Mutating an antibody Fv against a serine/threonine protein phosphatase

Target, a serine/threonine protein phosphatase from Enterobacteriaceae: MELIRYADINSDLYRHIWVVGDIHGCYSLLLTRLAQLNFSPDTDLLISTGDNIDRGKENLETLRLLNTSWFISVVGNHEAMALDAFETQDGNFWYINGGYWYDSVTEKDRQEPLNYY

Starting Fv, with heavy (H:) and light (L:) chains each numbered sequentially: VH: QVQLQQSGPRLVRPSQTLSLTCAISGDSINNDNAYSSWIRQSPSRGLEWLGRTFALPFVPNDYAVSVKSRITVNPDTSRNQFTLQLNSVTPEDTALYYCARTVIEKVGGTIRYSYYWGQGTLVTVSS VL: QSALTQPASVSGSPGQSITISCTGTSSDIGKYNFVNWYQQHPDKAPKVLLYEVSKRPSGVSSRFSGSKSGNTASLTISGLQAEDQADYHCSSLAANRLYVFGGGTKLTVL

In silico complex, binder last:
């Protein structure tokens, strides 16, 4: 999968466009906020400025948002560290910066979220 | 490959509850990129959108104003189906009822929509 | 009674182009770009021809095109064929995440 560095967003295609930053694995809090906004997955778009993973406790759930039609994200520093760790097979820098949750994920679950990038 | 199979009674008495079921094959009711709808059709009113469910806890169901006080759409994960429940029916609820499902996919950075409809169930409300 | 107004019937000859209108308000068609068009043959469920005003699902002929201006959306069928004889419906997103349909248009191919 090629990384797309830029994307044009046509606002005419959406009822509402929301922007969020630094989710850091806070999936349940994010969903609570979307419910409060009356977010509609068929007509609304959520854009993340990156750093969706690490430090929080719901990192896999947060990454799975990338497979939805209504969530898009730039690649943040923590996502870049994760991708670099897999390319180089050296996760030490990522682990130190909050990537340690990945060691407790089952083998099956380790592969699924990375396929979304 | 997604198919919708409807079932339920074809005759319901006034004041009773109309209950229809739509079974999904080829997709999960819990697909985050999909929603399921009920639509009905009559000669006098044409197509009428009734409501839908995303089957997501943070997204409430949407119901048409005309039926909001009487309608419930329920997803059923264990049977991979969703139901329509319309209370206190009158002869004006006589119609051909359709279930429908919309699946939204990201493919190579673009969004694609797939639309699926059940076969329709003609429900008569009569004494 | 329907929230969106369509002509009750239109007709055309094979090879011609025809246009079906769908008129709403500034609170639905005029506000959002969530207009769908449906084709329905007798005794069949509706089939989506266009979504988001002008986009075609996979498998729908490029003879079907859509546009909107102000509170009116339009479906154009070019190169009319006998198989295009059907009912045509429009729908639009309305307020509060709700959808509404037009009354339908019967297309006769002469």
């Amino acid at each position: 999968m090629e990384l797309i560095r830029y994307a044009d967003i046509n606002s005419d295609l959406y009822r509402h466009i929301w922007v969020v930053g630094d989710i850091h694995g806070c999936y349940s809090l994010l969903l609570t906020r979307l419910a409060q906004l009356n977010f509609s997955p068929d007509t609304d778009l959520l854009i993340s400025t990156g750093d969706n993973i690490d430090r929080g406790k719901e990192n896999l759930e947060t990454l799975r948002l990338l497979n939805t039609s209504w969530f898009i994200s730039v690649v943040g520093n923590h996502e870049a560290m994760a991708l670099d760790a897999f390319e180089t097979q050296d996760g030490n820098f990522w682990y130190i910066n909050g990537g340690y949750w990945y060691d407790s994920v089952t083998e099956k679950d380790r592969q699924e979220p990375l396929n979304y990038y | 490959q997604v198919q919708l199979q409807q079932s339920g009674p074809r005759l319901v008495r006034p004041s009773q509850t109309l209950s229809l079921t739509c079974a999904i094959s080829g997709d999960s009711i819990n697909n985050d990129n999909a929603y399921s709808s009920w639509i009905r059709q009559s000669p006098s009113r044409g197509l009428e959108w009734l409501g839908r469910t995303f089957a997501l806890p943070f997204v409430p169901n949407d119901y048409a104003v005309s039926v909001k006080s009487r309608i419930t759409v329920n997803p059923d994960t264990s049977r991979n189906q969703f139901t329509l429940q319309l209370n206190s029916v009158t002869p004006e609820d006589t119609a051909l009822y359709y279930c429908a499902r919309t699946v939204i996919e990201k493919v190579g950075g673009t969004i694609r929509y797939s639309y699926y409809w059940g076969q329709g169930t003609l429900v008569t409300v009569s004494s | 009674q329907s929230a969106l107004t369509q002509p009750a019937s239109v007709s055309g000859s094979p090879g011609q182009s025809i246009t079906i209108s769908c008129t709403g308000t500034s609170s639905d068609i005029g506000k959002y770009n969530f207009v769908n068009w449906y084709q329905q043959h007798p005794d069949k469920a509706p089939k989506v021809l266009l979504y988001e005003v002008s986009k075609r699902p996979s498998g729908v002929s490029s003879r079907f095109s859509g546009s909107k201006s102000g509170n009116t959306a339009s479906l154009t069928i070019s190169g009319l064929q006998a198989e295009d004889q059907a009912d045509y419906h429009c729908s639009s997103l309305a307020a509060n995440r709700l959808y509404v349909f037009g009354g339908g248009t019967k297309l006769t191919v002469l």

All structures and binding effects described here are computed, not measured.

Step 1. L:Glu52→Tyr replaces a CDR-L2 residue that only grazes target Leu13. The mutation may leave the binder about as potent as the starting design, which remains the current lead. The tyrosine rests against Leu13 and hydrogen-bonds to its backbone, but these contacts bring no clear predicted gain.

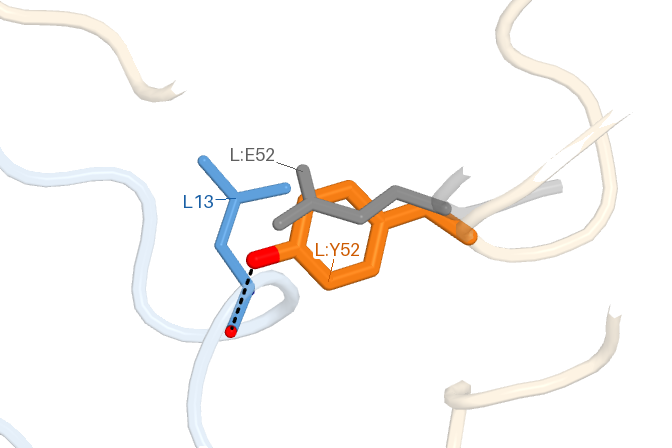
L:Glu52→Tyr beside target Leu13, with the old side chain gray, the new one orange and the target blue. Only one of the repeated predictions is pictured each time, with dashes for its possible hydrogen bonds; the description keeps to bonds found in a majority of the models.

Step 2. H:Phe54→Ser replaces a CDR-H2 ring lying against target Pro41 and Asp42. Predicted status: affinity diminished versus the current lead. The variant cannot be placed reliably on the target; serine is probably too small to cover that surface.

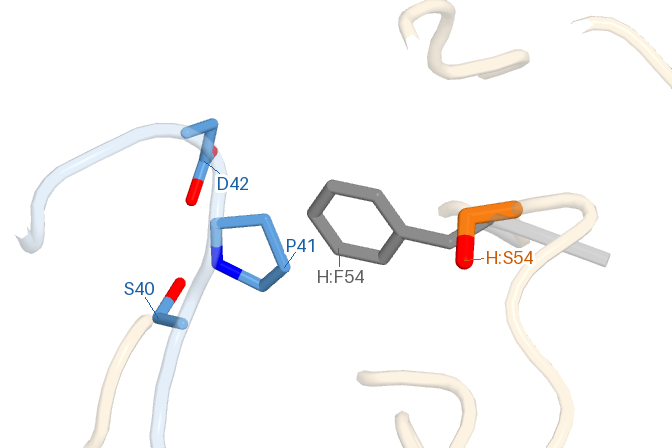
H:Phe54→Ser with target Ser40, Pro41 and Asp42.

Step 3. H:Ile111→Pro changes a CDR-H3 residue in contact with target Ser69. For this variant, the computed affinity improves, and it becomes the current lead. The proline meets target Leu13 and Tyr14 instead, while H:Leu56 and H:Phe58 gain hydrophobic contacts. Proline's restricted backbone may hold the loop in a better-fitting shape.

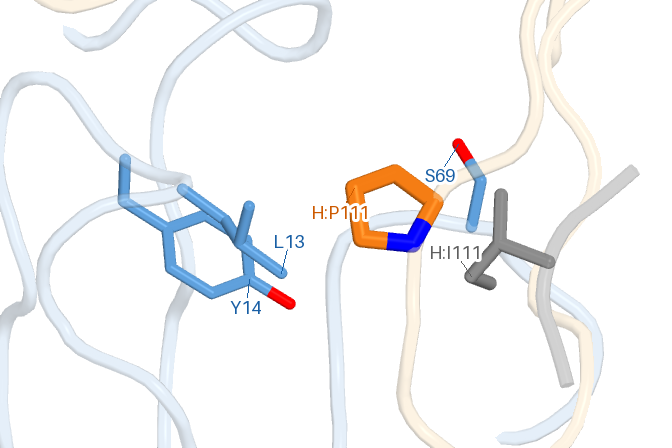
H:Ile111→Pro with target Leu13, Tyr14 and Ser69.

Step 4. H:Asn33→Tyr and H:Phe58→Met come together. The CDR-H1 asparagine touches target Thr68 and hydrogen-bonds to the Ser69 backbone; the CDR-H2 phenylalanine sits among target Leu31, Leu34, Ala35, Phe39 and Trp70. For the binder carrying both, modelled association is strongly disfavored relative to the current lead. The tyrosine only skims Asn67 and Ser69, and the methionine keeps just Leu31. Lost hydrophobic burial, the lost hydrogen bond or both could be responsible.

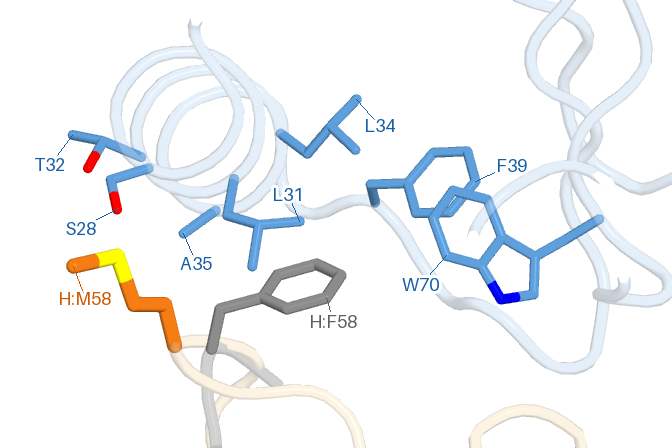
H:Phe58→Met with target Leu31, Leu34, Ala35, Phe39 and Trp70.

Step 5. L:Phe34→Gly and L:Tyr99→Gln are evaluated. The CDR-L1 phenylalanine contacts target Leu13, Tyr14, Arg15 and Thr43, and the CDR-L3 tyrosine hydrogen-bonds to target Asp42. This binder is predicted to bind far more weakly than the current lead. No dependable pose emerges. Glycine presumably leaves a gap and glutamine may not reach Asp42, but their effects cannot be separated.

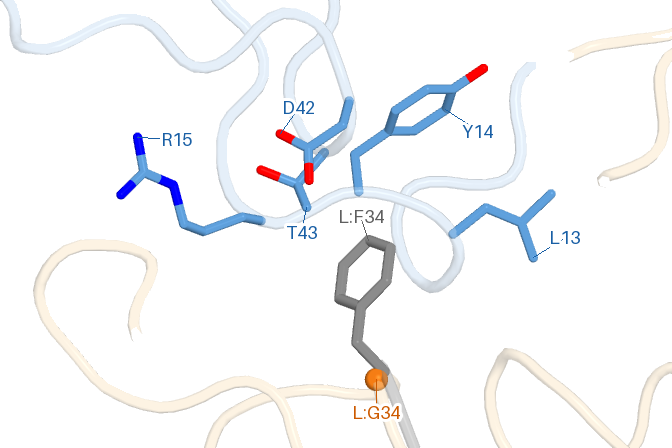
L:Phe34→Gly, overlaid on the earlier design's pose, with target Leu13, Tyr14, Arg15, Asp42 and Thr43.

Step 6. H:Gly109→Leu in CDR-H3 is paired with L:Glu52→Tyr. The old residues lightly brush target Tyr14 and Leu13, respectively. The pair is predicted to render the binder more potent, and both mutations enter the current lead. The leucine reaches target Ile9, the tyrosine repeats its step 1 contacts, and H:Tyr35 gains a hydrogen bond to target Asp42. Since L:Tyr52 alone makes little difference in the starting design, the leucine's hydrophobic contact is the likelier cause, though the two may cooperate.

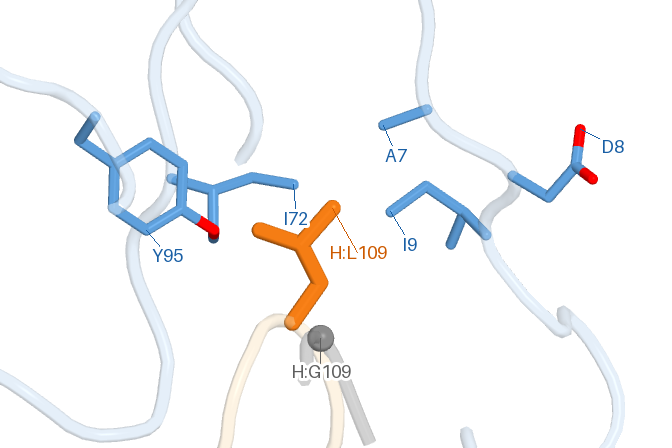
H:Gly109→Leu with target Ala7, Asp8, Ile9, Ile72 and Tyr95.

Step 7. H:Glu105→Asp accompanies L:Tyr52→Lys. The CDR-H3 glutamate hardly reaches target Ser69, while the tyrosine lies against target Leu13 and bonds to its backbone. Predicted status: affinity retained from the current lead, which stays unchanged. The aspartate remains peripheral, and the lysine keeps the hydrogen bond without the packing. Both positions appear tolerant.

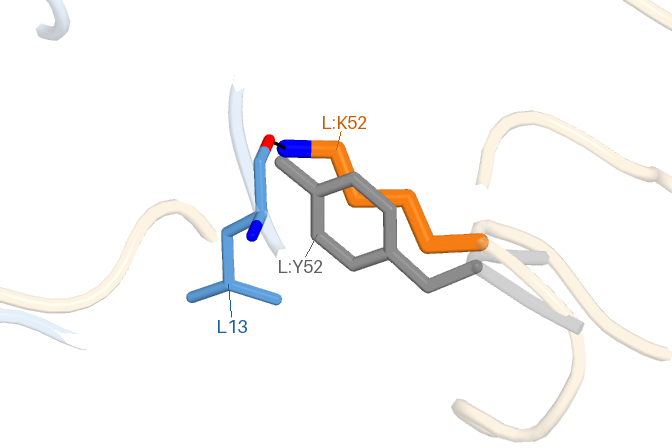
L:Tyr52→Lys beside target Leu13.

Step 8. H:Phe54→Glu exchanges the ring over target Pro41 and Asp42 for an acid. For this variant, the computed affinity declines sharply. Its placement is too uncertain to assign contacts. Like serine, glutamate gives up the aromatic surface, and its charge may also repel Asp42.

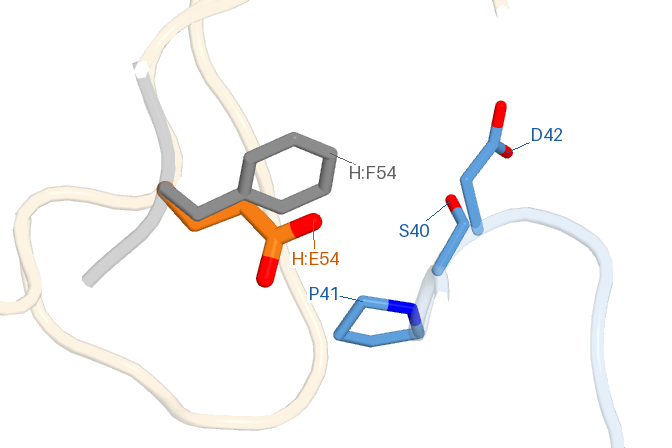
H:Phe54→Glu, overlaid on the earlier design's pose, with target Ser40, Pro41 and Asp42.

Step 9. H:Leu109→Val shortens the side chain touching target Ile9. For the binder carrying valine, modelled association is on par with the current lead, so leucine stays. Valine contacts target Ala7, Ile9 and Ile72, while two nearby CDR-H3 residues lose some packing. Either aliphatic side chain seems to suit this nonpolar patch.

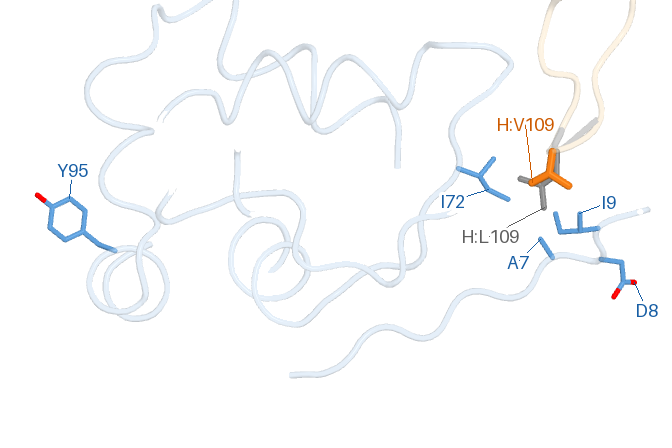
H:Leu109→Val with target Ala7, Asp8, Ile9, Ile72 and Tyr95.

Step 10. H:Phe58→Val and L:Arg97→His are evaluated. The phenylalanine covers target Leu31, Leu34, Ala35 and Phe39; the CDR-L3 arginine touches target Ser40 and hydrogen-bonds to Asn38 and the Phe39 backbone. This binder is expected to bind more weakly than the current lead. Valine reaches only Leu31, and histidine lies against target Arg15 and Ser40 without those hydrogen bonds. Either loss could explain the decline.

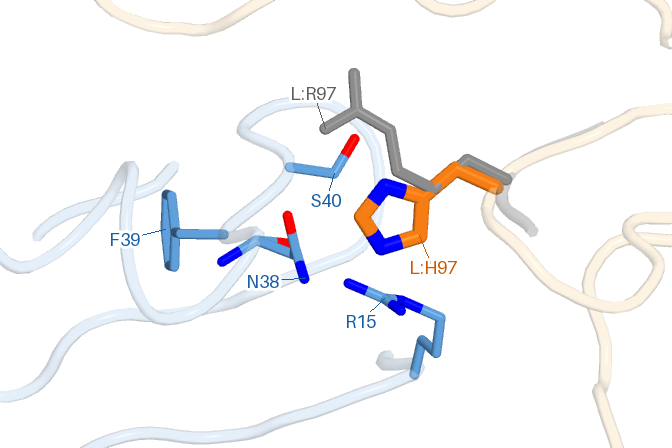
L:Arg97→His with target Arg15, Asn38, Phe39 and Ser40.

Step 11. H:Arg52→Tyr replaces a CDR-H2 residue that leans on target Asp42 and forms a salt bridge with it. In the prediction, this renders the binder less potent than the current lead. Tyrosine hydrogen-bonds to Asp42, while H:Tyr35 loses its own bond there. A neutral hydroxyl is probably an incomplete substitute for a positive charge beside this carboxylate.

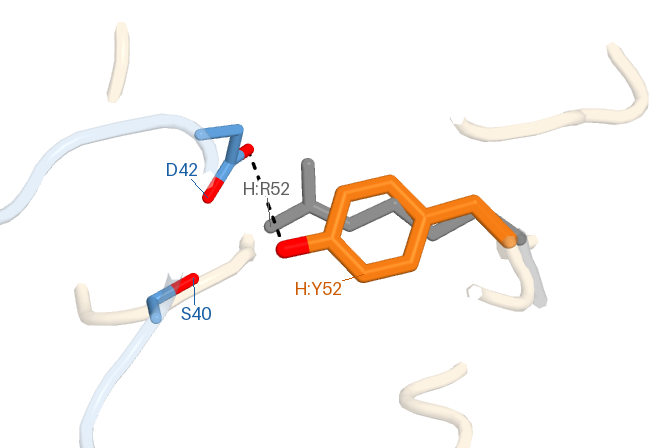
H:Arg52→Tyr with target Ser40 and Asp42.

Step 12. H:Tyr113→Arg changes a CDR-H3 residue hydrogen-bonded to the backbone of target Asp42. Predicted status: affinity improved, making this the current lead. Arginine keeps that bond and adds a salt bridge to Asp42. Elsewhere, the H:Ile104 backbone gains a bond to target Ser69, and L:Tyr52 loses its bond to target Leu13. The second positive charge at Asp42 is the likely benefit.

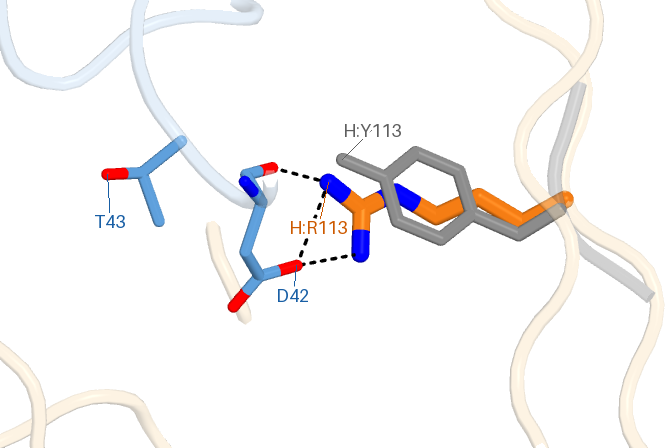
H:Tyr113→Arg with target Asp42 and Thr43.

Step 13. H:Lys106→Thr is paired with L:Arg97→Trp. The CDR-H3 lysine hydrogen-bonds to the target backbone at Leu66, Thr68 and Phe71; the arginine does so at Asn38 and Phe39, close to the like-charged target Arg15. For this variant, the computed affinity declines relative to the current lead. Threonine bonds only to the target's Ser69 backbone, and tryptophan rests on Arg15 and Asn38. The lost hydrogen bonds may outweigh any relief of repulsion, though neither mutation is tested alone.

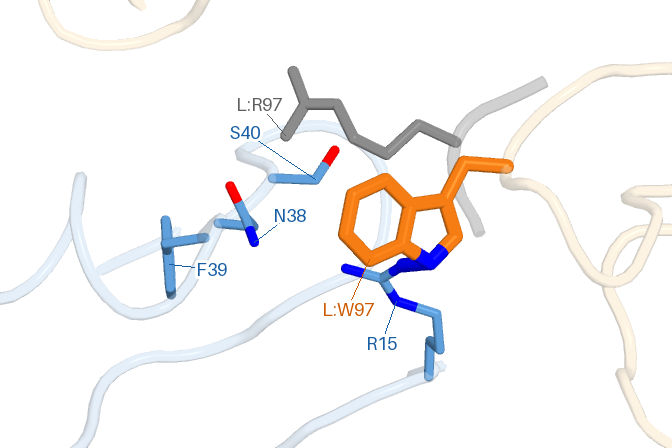
L:Arg97→Trp with target Arg15, Asn38, Phe39 and Ser40.

Step 14. H:Thr110→Phe enlarges a CDR-H3 residue in glancing contact with target Leu13. For the binder carrying it, modelled association is on par with the current lead, so threonine stays. The ring settles against Leu13 and, as in step 1, extra packing there seems to add little.

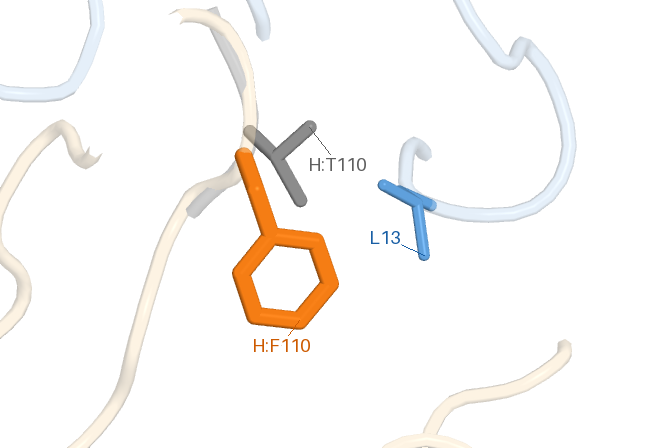
H:Thr110→Phe beside target Leu13.

The best design overall comes from step 12 and carries H:Gly109→Leu, H:Ile111→Pro, H:Tyr113→Arg and L:Glu52→Tyr. It is predicted to bind far better than the starting Fv, with moderate confidence in the modelled interface.

Final Fv: VH: QVQLQQSGPRLVRPSQTLSLTCAISGDSINNDNAYSSWIRQSPSRGLEWLGRTFALPFVPNDYAVSVKSRITVNPDTSRNQFTLQLNSVTPEDTALYYCARTVIEKVGLTPRRSYYWGQGTLVTVSS VL: QSALTQPASVSGSPGQSITISCTGTSSDIGKYNFVNWYQQHPDKAPKVLLYYVSKRPSGVSSRFSGSKSGNTASLTISGLQAEDQADYHCSSLAANRLYVFGGGTKLTVL

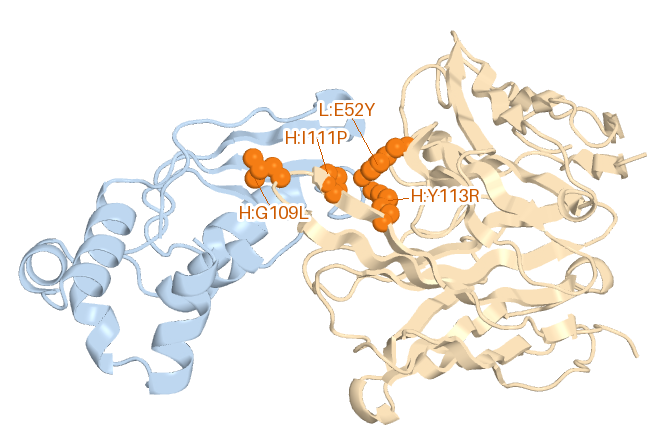
The final complex, with the target pale blue, the binder pale orange and side chains that differ from the start as orange spheres.

The predictions favor a binder that surrounds target Asp42 with positive charges, at H:Arg52 and H:Arg113, and with hydroxyl donors, at H:Tyr35 and L:Tyr99. They also favor the H:Phe54 ring over target Pro41, proline at H:111 beside target Leu13 and Tyr14, and probably leucine or valine at H:109 against target Ile9.

Paired mutations argue, less directly, for keeping H:Phe58 on the target's Leu31–Trp70 hydrophobic patch and L:Phe34 against target Leu13 through Arg15. The same goes for H:Asn33, H:Lys106 and L:Arg97, whose polar side chains bond to the target backbone. Positions H:105, H:110 and L:52 appear to tolerate the substitutions tried. The predictions disfavor a small polar or acidic residue at H:54, losing the charge at H:52 and, tentatively, shrinking the other contact rings or replacing the backbone-binding donors.